# Substitutions in a minibinder against the neuropilin-1 CUB domain

The target is a CUB domain of rat neuropilin-1.

Target sequence: CGGTIKIENPGYLTSPGYPHSYHPSEKCEWLIQAPEPYQRIMINFNPHFDLEDRDCKYDYVEVIDGENEGGRLWGKFCGKIAPSPVVSSGPFLFIKFVSDYETHGAGFSIRYEIF

Starting binder, the first template: GPLAGMSPEEILEEALLIVRRMLEAALEQMELYLRQRASRESPEEQREKFDRYLESLARNMRAVIEDAIRAAQ

This is the structural model for those sequences.
Amino acid sequence: CGGTIKIENPGYLTSPGYPHSYHPSEKCEWLIQAPEPYQRIMINFNPHFDLEDRDCKYDYVEVIDGENEGGRLWGKFCGKIAPSPVVSSGPFLFIKFVSDYETHGAGFSIRYEIF
Amino acid sequence: GPLAGMSPEEILEEALLIVRRMLEAALEQMELYLRQRASRESPEEQREKFDRYLESLARNMRAVIEDAIRAAQ
């Protein structure tokens, strides 16, 4: 899981196993990159979203506006309510998914596109 | 950044485009969710998920507009 996605067309990234239970002990990092530096990225979560809610301490998805973890944290999400759409400030969005040893939930699906 | 060299008017027009695109994309995802039938959620649970999703969408759309107003000053 994870890697660099150089967007050409709209696409999806998901927790491993989506829409069925996500896998335990995952650490997935995606860098989503628009083709041109003046472009921006929009992402949308499917409402079929479920990461075990322990104050997002163990299972979570982070959305970061930037090239890596050092970018601006847009949000850290868990529970049953999907995050709202996000539009990046520039050509990068960084997505991090972490799960621990015990997991329950559908996970998440993110649709990305050049904005 | 993507706002560099833009007039105040252009900044505000871009924000409105962003908000329109966010709304359109969110509606597509809501439709997909309703059609996929992968969930065994009750109608009440589905309503709650939609209500909370819409609340989040409204907050983020507002933030986009507020940022644009600030940048256009």
């Amino acid at each position: 899981c994870g890697g660099t996605i150089k967007i050409e067309n709209p696409g999806y990234l998901t927790s491993p196993g989506y829409p069925h239970s996500y896998h335990p002990s995952e650490k997935c990092e995606w860098l989503i990159q628009a083709p041109e530096p003046y472009q921006r990225i929009m992402i949308n979560f499917n409402p079929h979203f479920d990461l075990e809610d322990r104050d997002c301490k163990y299972d979570y998805v982070e959305v970061i506006d930037g090239e890596n973890e050092g970018g601006r944290l847009w949000g850290k999400f868990c529970g049953k309510i999907a995050p709202s759409p996000v539009v990046s400030s520039g050509p990068f969005l960084f997505i991090k998914f972490v799960s621990d040893y015990e997991t329950h939930g559908a996970g998440f699906s993110i649709r990305y596109e050049i904005f | 950044g993507p706002l560099a060299g833009m007039s105040p008017e252009e900044i505000l027009e871009e924000a409105l485009l962003i908000v329109r695109r966010m709304l359109e994309a969110a509606l597509e995802q809501m439709e997909l969710y309703l059609r996929q039938r992968a969930s065994r959620e009750s109608p009440e649970e589905q309503r709650e998920k939609f209500d909370r999703y819409l609340e989040s969408l409204a907050r983020n759309m507002r933030a986009v507009i507020e940022d644009a107003i600030r940048a256009a000053q």

All structures and binding effects described here come from computation rather than measurement.

## Arg52Lys

Binder Arg52, in helix 2, rests against target Ile81. With lysine there, predicted affinity is essentially unchanged, and the template stays. Lys52 still meets Ile81, suggesting that either long side chain supplies enough hydrocarbon. Nearby, binder Tyr53 gains contact with target Pro47, while binder Lys49 loses its hydrogen bond to that proline's backbone.

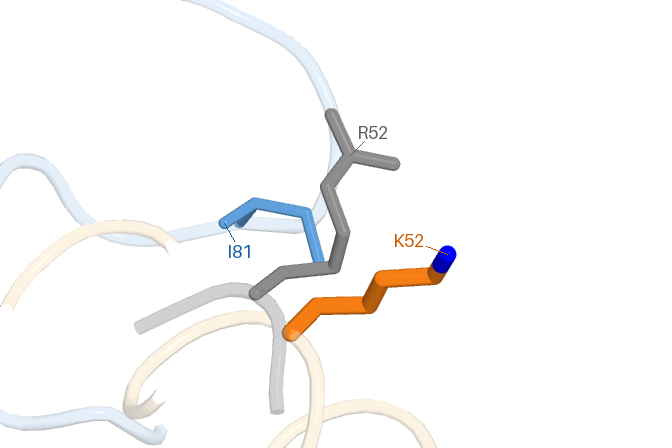
Arg52Lys beside target Ile81, with the old side chain gray, the new one orange and the target blue. Here and below, any dashes link polar atoms that lie close in one sampled model; the text follows the consensus of the predictions, so the two can differ.

## Ile18Ser and Ala26Gly

Both substitutions lie in helix 1, where Ile18 sits against target Val87 and Phe115, and Ala26 grazes target Asn44 and Pro85. The variant is predicted to bind worse and is dropped. It has no reliably modelled pose. Lost hydrophobic contact or a helix loosened by glycine could be responsible, but the two cannot be separated.

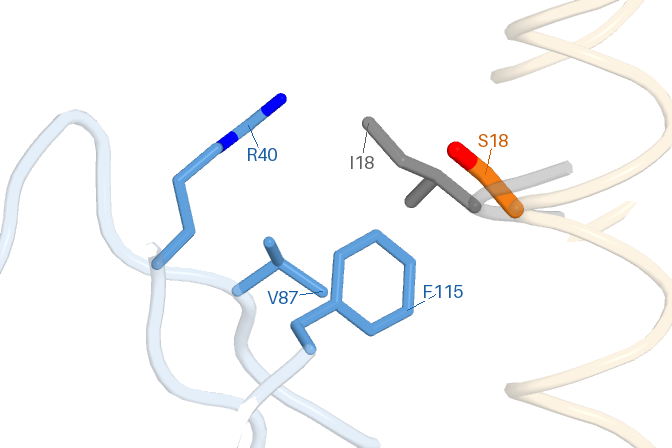
Ile18Ser with target Arg40, Val87 and Phe115.

## Arg21Gln

Arg21, in binder helix 1, lies across target Met42 and Phe115 and forms a salt bridge with Glu113. Glutamine comes out behind in the prediction, so the template stands. The variant cannot be placed with confidence, but a polar amide may be a poor partner for the nonpolar methionine and phenylalanine.

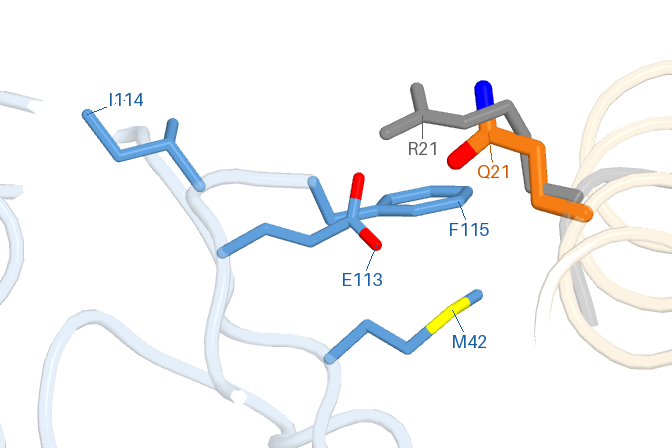
Arg21Gln with target Met42, Glu113, Ile114 and Phe115.

## Leu17Met

Methionine replaces Leu17, a helix 1 residue that only brushes target Phe115. The two designs are level by the score, and leucine stays. The variant's pose is uncertain, leaving its contacts unknown, though exchanging similar hydrophobic residues at a marginal contact would plausibly matter little.

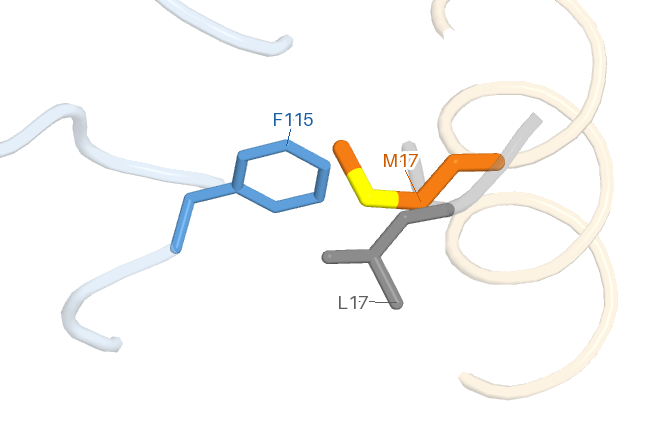
Leu17Met beside target Phe115.

## Arg21Asn

This variant puts asparagine in place of binder Arg21, the partner of target Met42, Glu113 and Phe115. Predicted affinity decreases, and the substitution is discarded. No dependable pose emerges. Asparagine has even less hydrocarbon than glutamine and favors helices poorly, so it may suit neither the target patch nor the binder's fold.

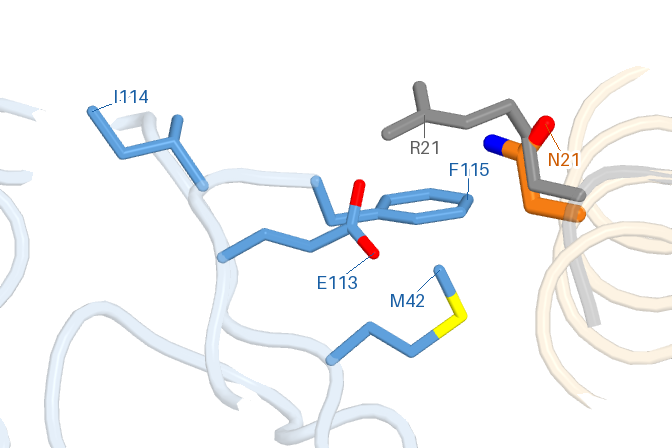
Arg21Asn with target Met42, Glu113, Ile114 and Phe115.

## Leu32Asn

Leu32, late in binder helix 1, makes glancing contact with target Asn46. Asparagine is expected neither to help nor to hurt, and is not adopted. Asn32 has no consistent target partner, and binder Lys49 loses its hydrogen bond to the target Pro47 backbone. The leucine apparently contributes little in this template.

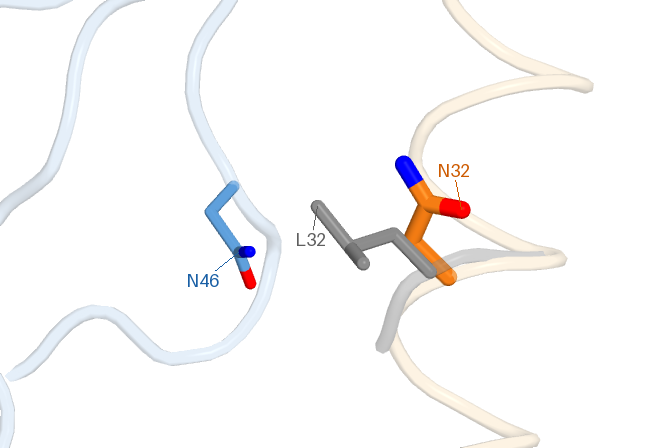
Leu32Asn beside target Asn46.

## Gln36Leu

Gln36, in the loop between the binder's helices, just reaches target Asn46. Changing it to leucine leaves predicted binding about the same, and the template is kept. Leu36 settles against target Pro19 and His48, while the hydrogen bond from binder Lys49 to the target Pro47 backbone disappears. The new contacts may be too peripheral to matter.

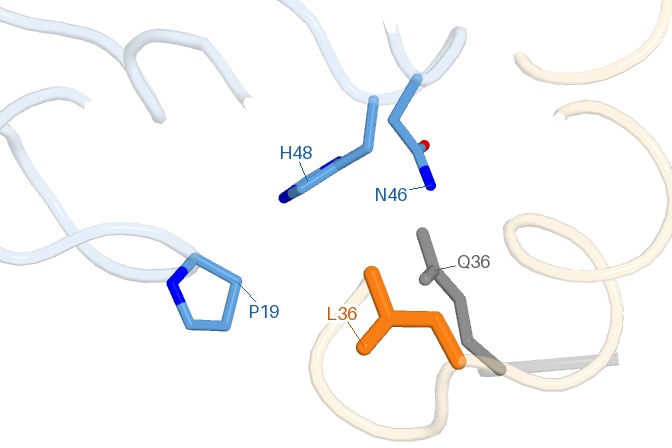
Gln36Leu with target Pro19, Asn46 and His48.

## Asn60Ala

In binder helix 2, Asn60 touches target Ser84 and hydrogen-bonds to it. The alanine variant is predicted to bind better and becomes the template.

Ala60 only skims target Ser84 and Pro85, but binder Ser56 now hydrogen-bonds to the Ser84 backbone. Binder Tyr53 also gains contact with target Pro47 as binder Lys49 loses its bond there, an exchange that made no evident difference with Arg52Lys. A small, helix-favoring residue may let helix 2 seat more comfortably, outweighing the loss of its own hydrogen bond.

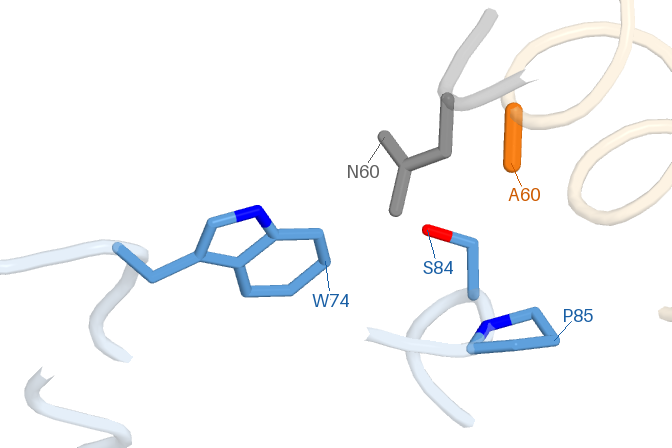
Asn60Ala with target Trp74, Ser84 and Pro85.

## Tyr33Leu

Tyr33, near the end of binder helix 1, leans on target Pro47 and His48. Leucine is inferior by the score, so tyrosine remains. Leu33 scarcely reaches Pro47, and binder Gln29 loses its packing and hydrogen bonds with target Asn44. The broad aromatic ring probably covers this target loop better and steadies neighboring contacts.

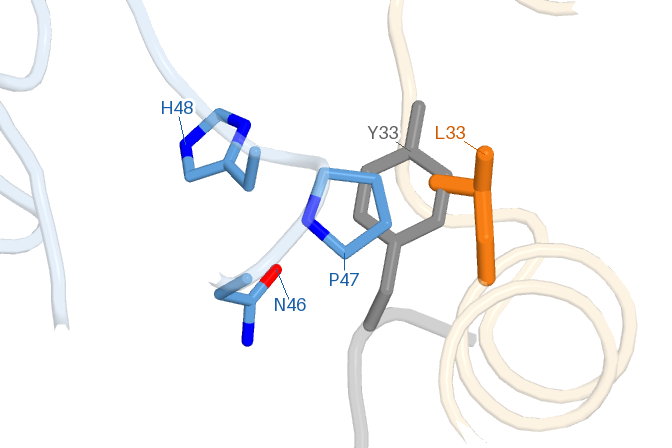
Tyr33Leu with target Asn46, Pro47 and His48.

## Arg21Trp

Tryptophan replaces binder Arg21, which contacts target Met42 and Phe115 and pairs with Glu113. The substitution is expected to hurt and is set aside. With no trustworthy pose, the cause is uncertain. Although tryptophan is largely hydrophobic, its rigid double ring may be too bulky for this site.

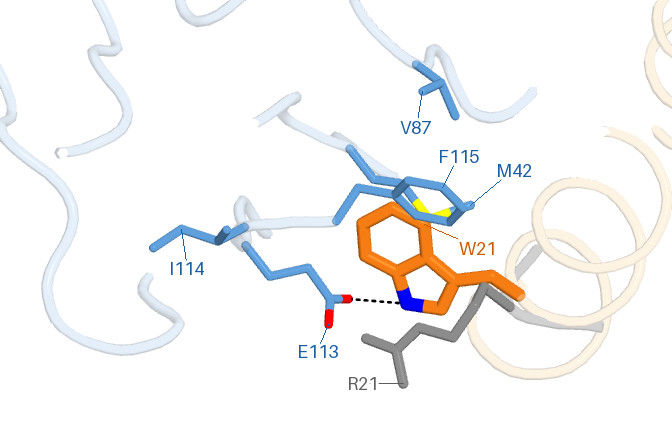
Arg21Trp with target Met42, Val87, Glu113, Ile114 and Phe115.

## Glu14Asp and Ala25Gly

Two helix 1 residues are shortened together. In the template, Glu14 forms a salt bridge with target Arg40, and Ala25 lightly touches target Met42 and Asn44. Predicted affinity increases greatly, and both substitutions join Asn60Ala in the template.

Asp14 keeps the salt bridge, and Gly25 grazes Asn44. Binder Arg21 gains a hydrogen bond to the target Ile114 backbone. The backbone of binder Ala26 gains one to target Asn44, while binder Gln29 gives up its packing and side-chain bond with that residue. Removing the methyl group at position 25 may let the helix lie closer to the target's strands, but neither substitution is tested alone, so the credit belongs to the pair.

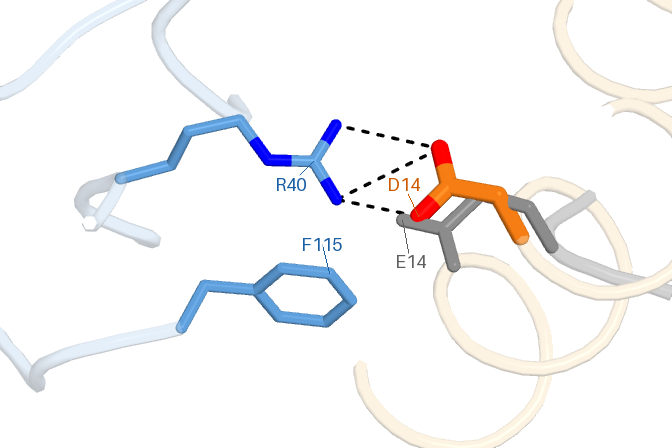
Glu14Asp with target Arg40 and Phe115.

## Gln29Tyr and Tyr33Ala

In binder helix 1, Gln29 hydrogen-bonds to target Asn46 and the Asn44 backbone and lies against Phe45, while Tyr33 covers target Pro47 and His48. The double variant comes out behind in the prediction and is not retained.

The binder shifts, with Tyr29 meeting target Pro47 and Ala82, and Ala33 touching Pro47. Binder Leu32 and Lys49 find new contacts, but the hydrogen bonds just gained by Arg21 and Ala26 vanish, as does packing between binder Glu28 and target Arg111. Moving the ring one helical turn may lever the helix off the strands, though either substitution could be the cause.

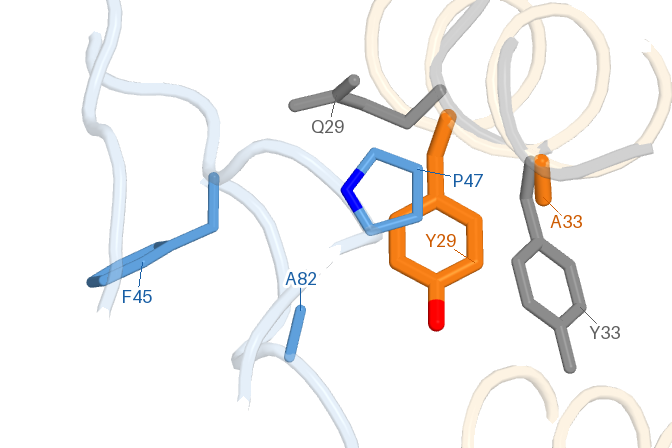
Gln29Tyr and Tyr33Ala with target Phe45, Pro47 and Ala82, the old binder superimposed on the new pose.

## Asp14Asn

Binder Asp14, the helix 1 salt-bridge partner of target Arg40, becomes its neutral amide counterpart. The prediction is close to a tie, so aspartate stays. Asn14 only brushes target Arg40 and Phe115, while binder Gln29 gains contact with target Asn44 and Arg111. Either the salt bridge is worth little or these gains offset its loss.

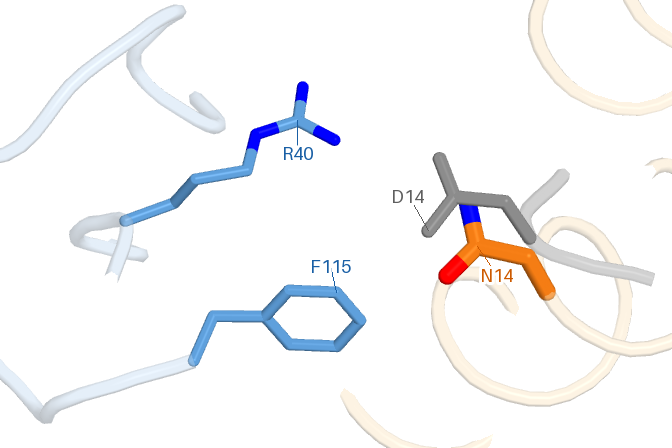
Asp14Asn with target Arg40 and Phe115.

## Leu32Met and Ala38Leu

In the current template, Leu32 of helix 1 rests on target Tyr12, and Ala38 of the connecting loop on target His48. Replacing them with methionine and leucine has no clear effect on predicted affinity, and neither is carried forward. Met32 holds on to Tyr12, Leu38 meets target Pro19 instead of His48, and binder Lys49 leaves target Lys80. The larger side chains seem to rearrange contacts without improving the fit.

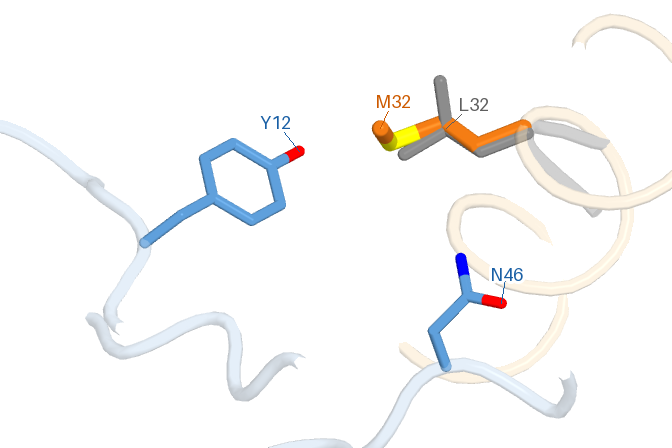
Leu32Met with target Tyr12 and Asn46.

## Leu17Tyr

Leu17 of binder helix 1 now lies against target Phe115. A tyrosine variant is predicted to bind about equally well, leaving the template unchanged. Tyr17 preserves that contact. Binder Gln29 gains packing with target Asn44 and Arg111, but binder Asp14 and Glu28 lose their salt bridges to target Arg40 and Arg111. Position 17 appears to accept various sizable, mostly nonpolar side chains.

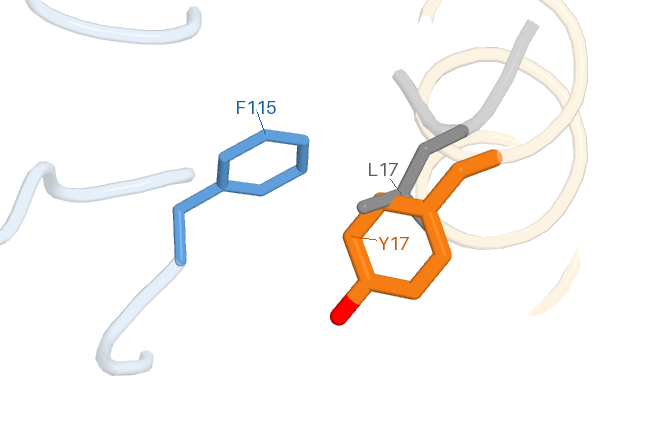
Leu17Tyr beside target Phe115.

## Leu17Ala and Tyr53Phe

Binder Leu17 contacts target Phe115, while Tyr53 in helix 2 hydrogen-bonds to the target Phe45 backbone and sits against Pro47 and Ala82. Trimming them to alanine and phenylalanine decreases predicted affinity, so the template keeps both originals.

Ala17 hardly reaches Phe115. Phe53 retains Pro47 but loses Ala82 and, lacking a hydroxyl, the hydrogen bond. Elsewhere, binder Gln29 gains contact with target Asn44, and binder Lys49 loses target Lys80. The missing hydroxyl, the reduced hydrophobic cover or both could explain the result.

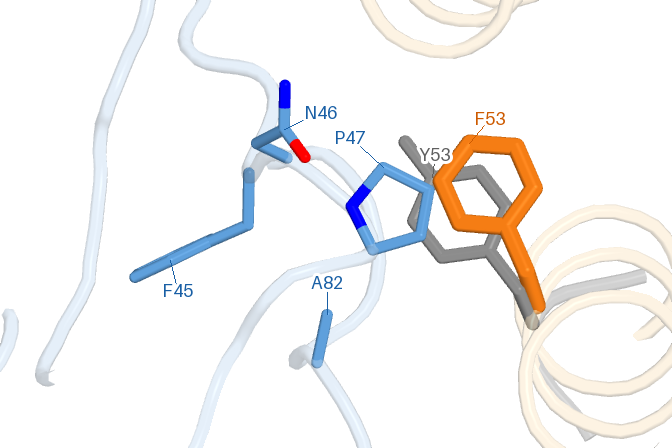
Tyr53Phe with target Phe45, Asn46, Pro47 and Ala82.

## Arg21Val

Valine replaces binder Arg21 in helix 1, which touches target Met42 and Phe115, pairs with Glu113 and hydrogen-bonds to the Ile114 backbone. The variant comes out ahead in the prediction and becomes the template.

Val21 nestles against Met42, Glu113 and Phe115 without either polar interaction. Binder Gln29 gains contact with target Asn44 and Arg111, while binder Glu28 loses its salt bridge to Arg111. A compact hydrophobic group probably suits this patch better than polar amides or bulky tryptophan. Those were tried before Glu14Asp and Ala25Gly, however, so valine's advantage may depend on the newer template.

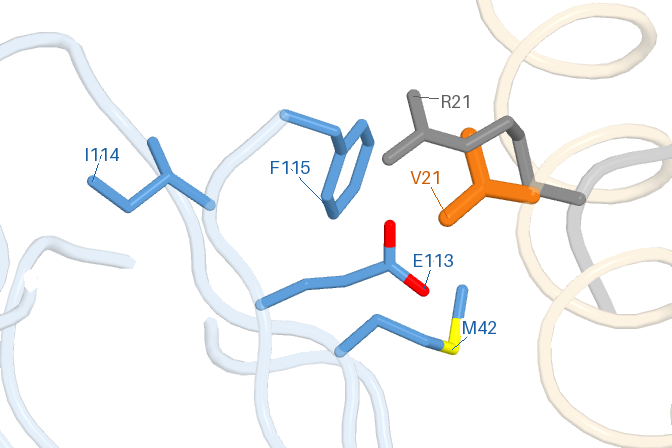
Arg21Val with target Met42, Glu113, Ile114 and Phe115.

## The design with Glu14Asp, Arg21Val, Ala25Gly and Asn60Ala

The best design overall carries these four substitutions. It is predicted to bind far better than the starting binder, and its interface is modelled with confidence.

Final sequence: GPLAGMSPEEILEDALLIVRVMLEGALEQMELYLRQRASRESPEEQREKFDRYLESLARAMRAVIEDAIRAAQ

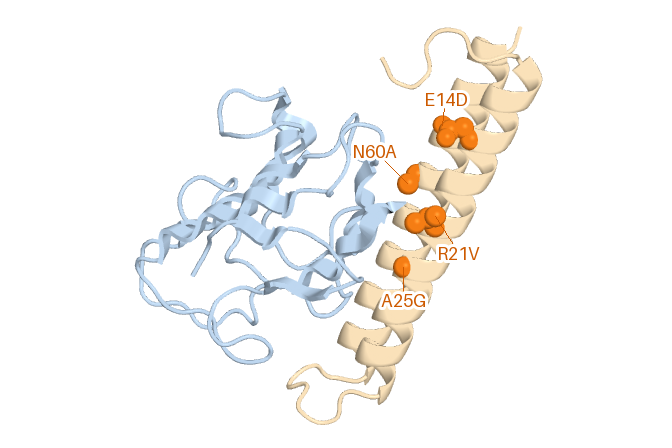
The final complex, with the target pale blue, the binder pale orange and side chains that differ from the start as orange spheres.

## What this target wants from a binder

Along helix 1, the predictions favor hydrophobic cover for target Met42 and Phe115, supplied by binder Leu17, Ile18, Val21 and Met22. At position 21 they prefer compact valine, while glutamine, asparagine and tryptophan fare poorly. They also favor small residues where the helices approach the target: alanine at 60, and glycine at 25 together with aspartate at 14.

Around target residues 44 to 48, the modelled interface rests on binder Gln29, Tyr33 and Tyr53. The predictions favor keeping the aromatic ring at 33. They also support keeping the Gln29 amide and Tyr53 hydroxyl, which bond to the target backbone, and avoiding a small polar residue at 18, although that evidence comes only from paired substitutions.

Binder positions 32, 36, 38 and 52 tolerate the changes tried, and the charge at 14 appears dispensable. Overall, the predictions favor a close fit and hydrogen bonds involving the backbone over added bulk or the preservation of every salt bridge.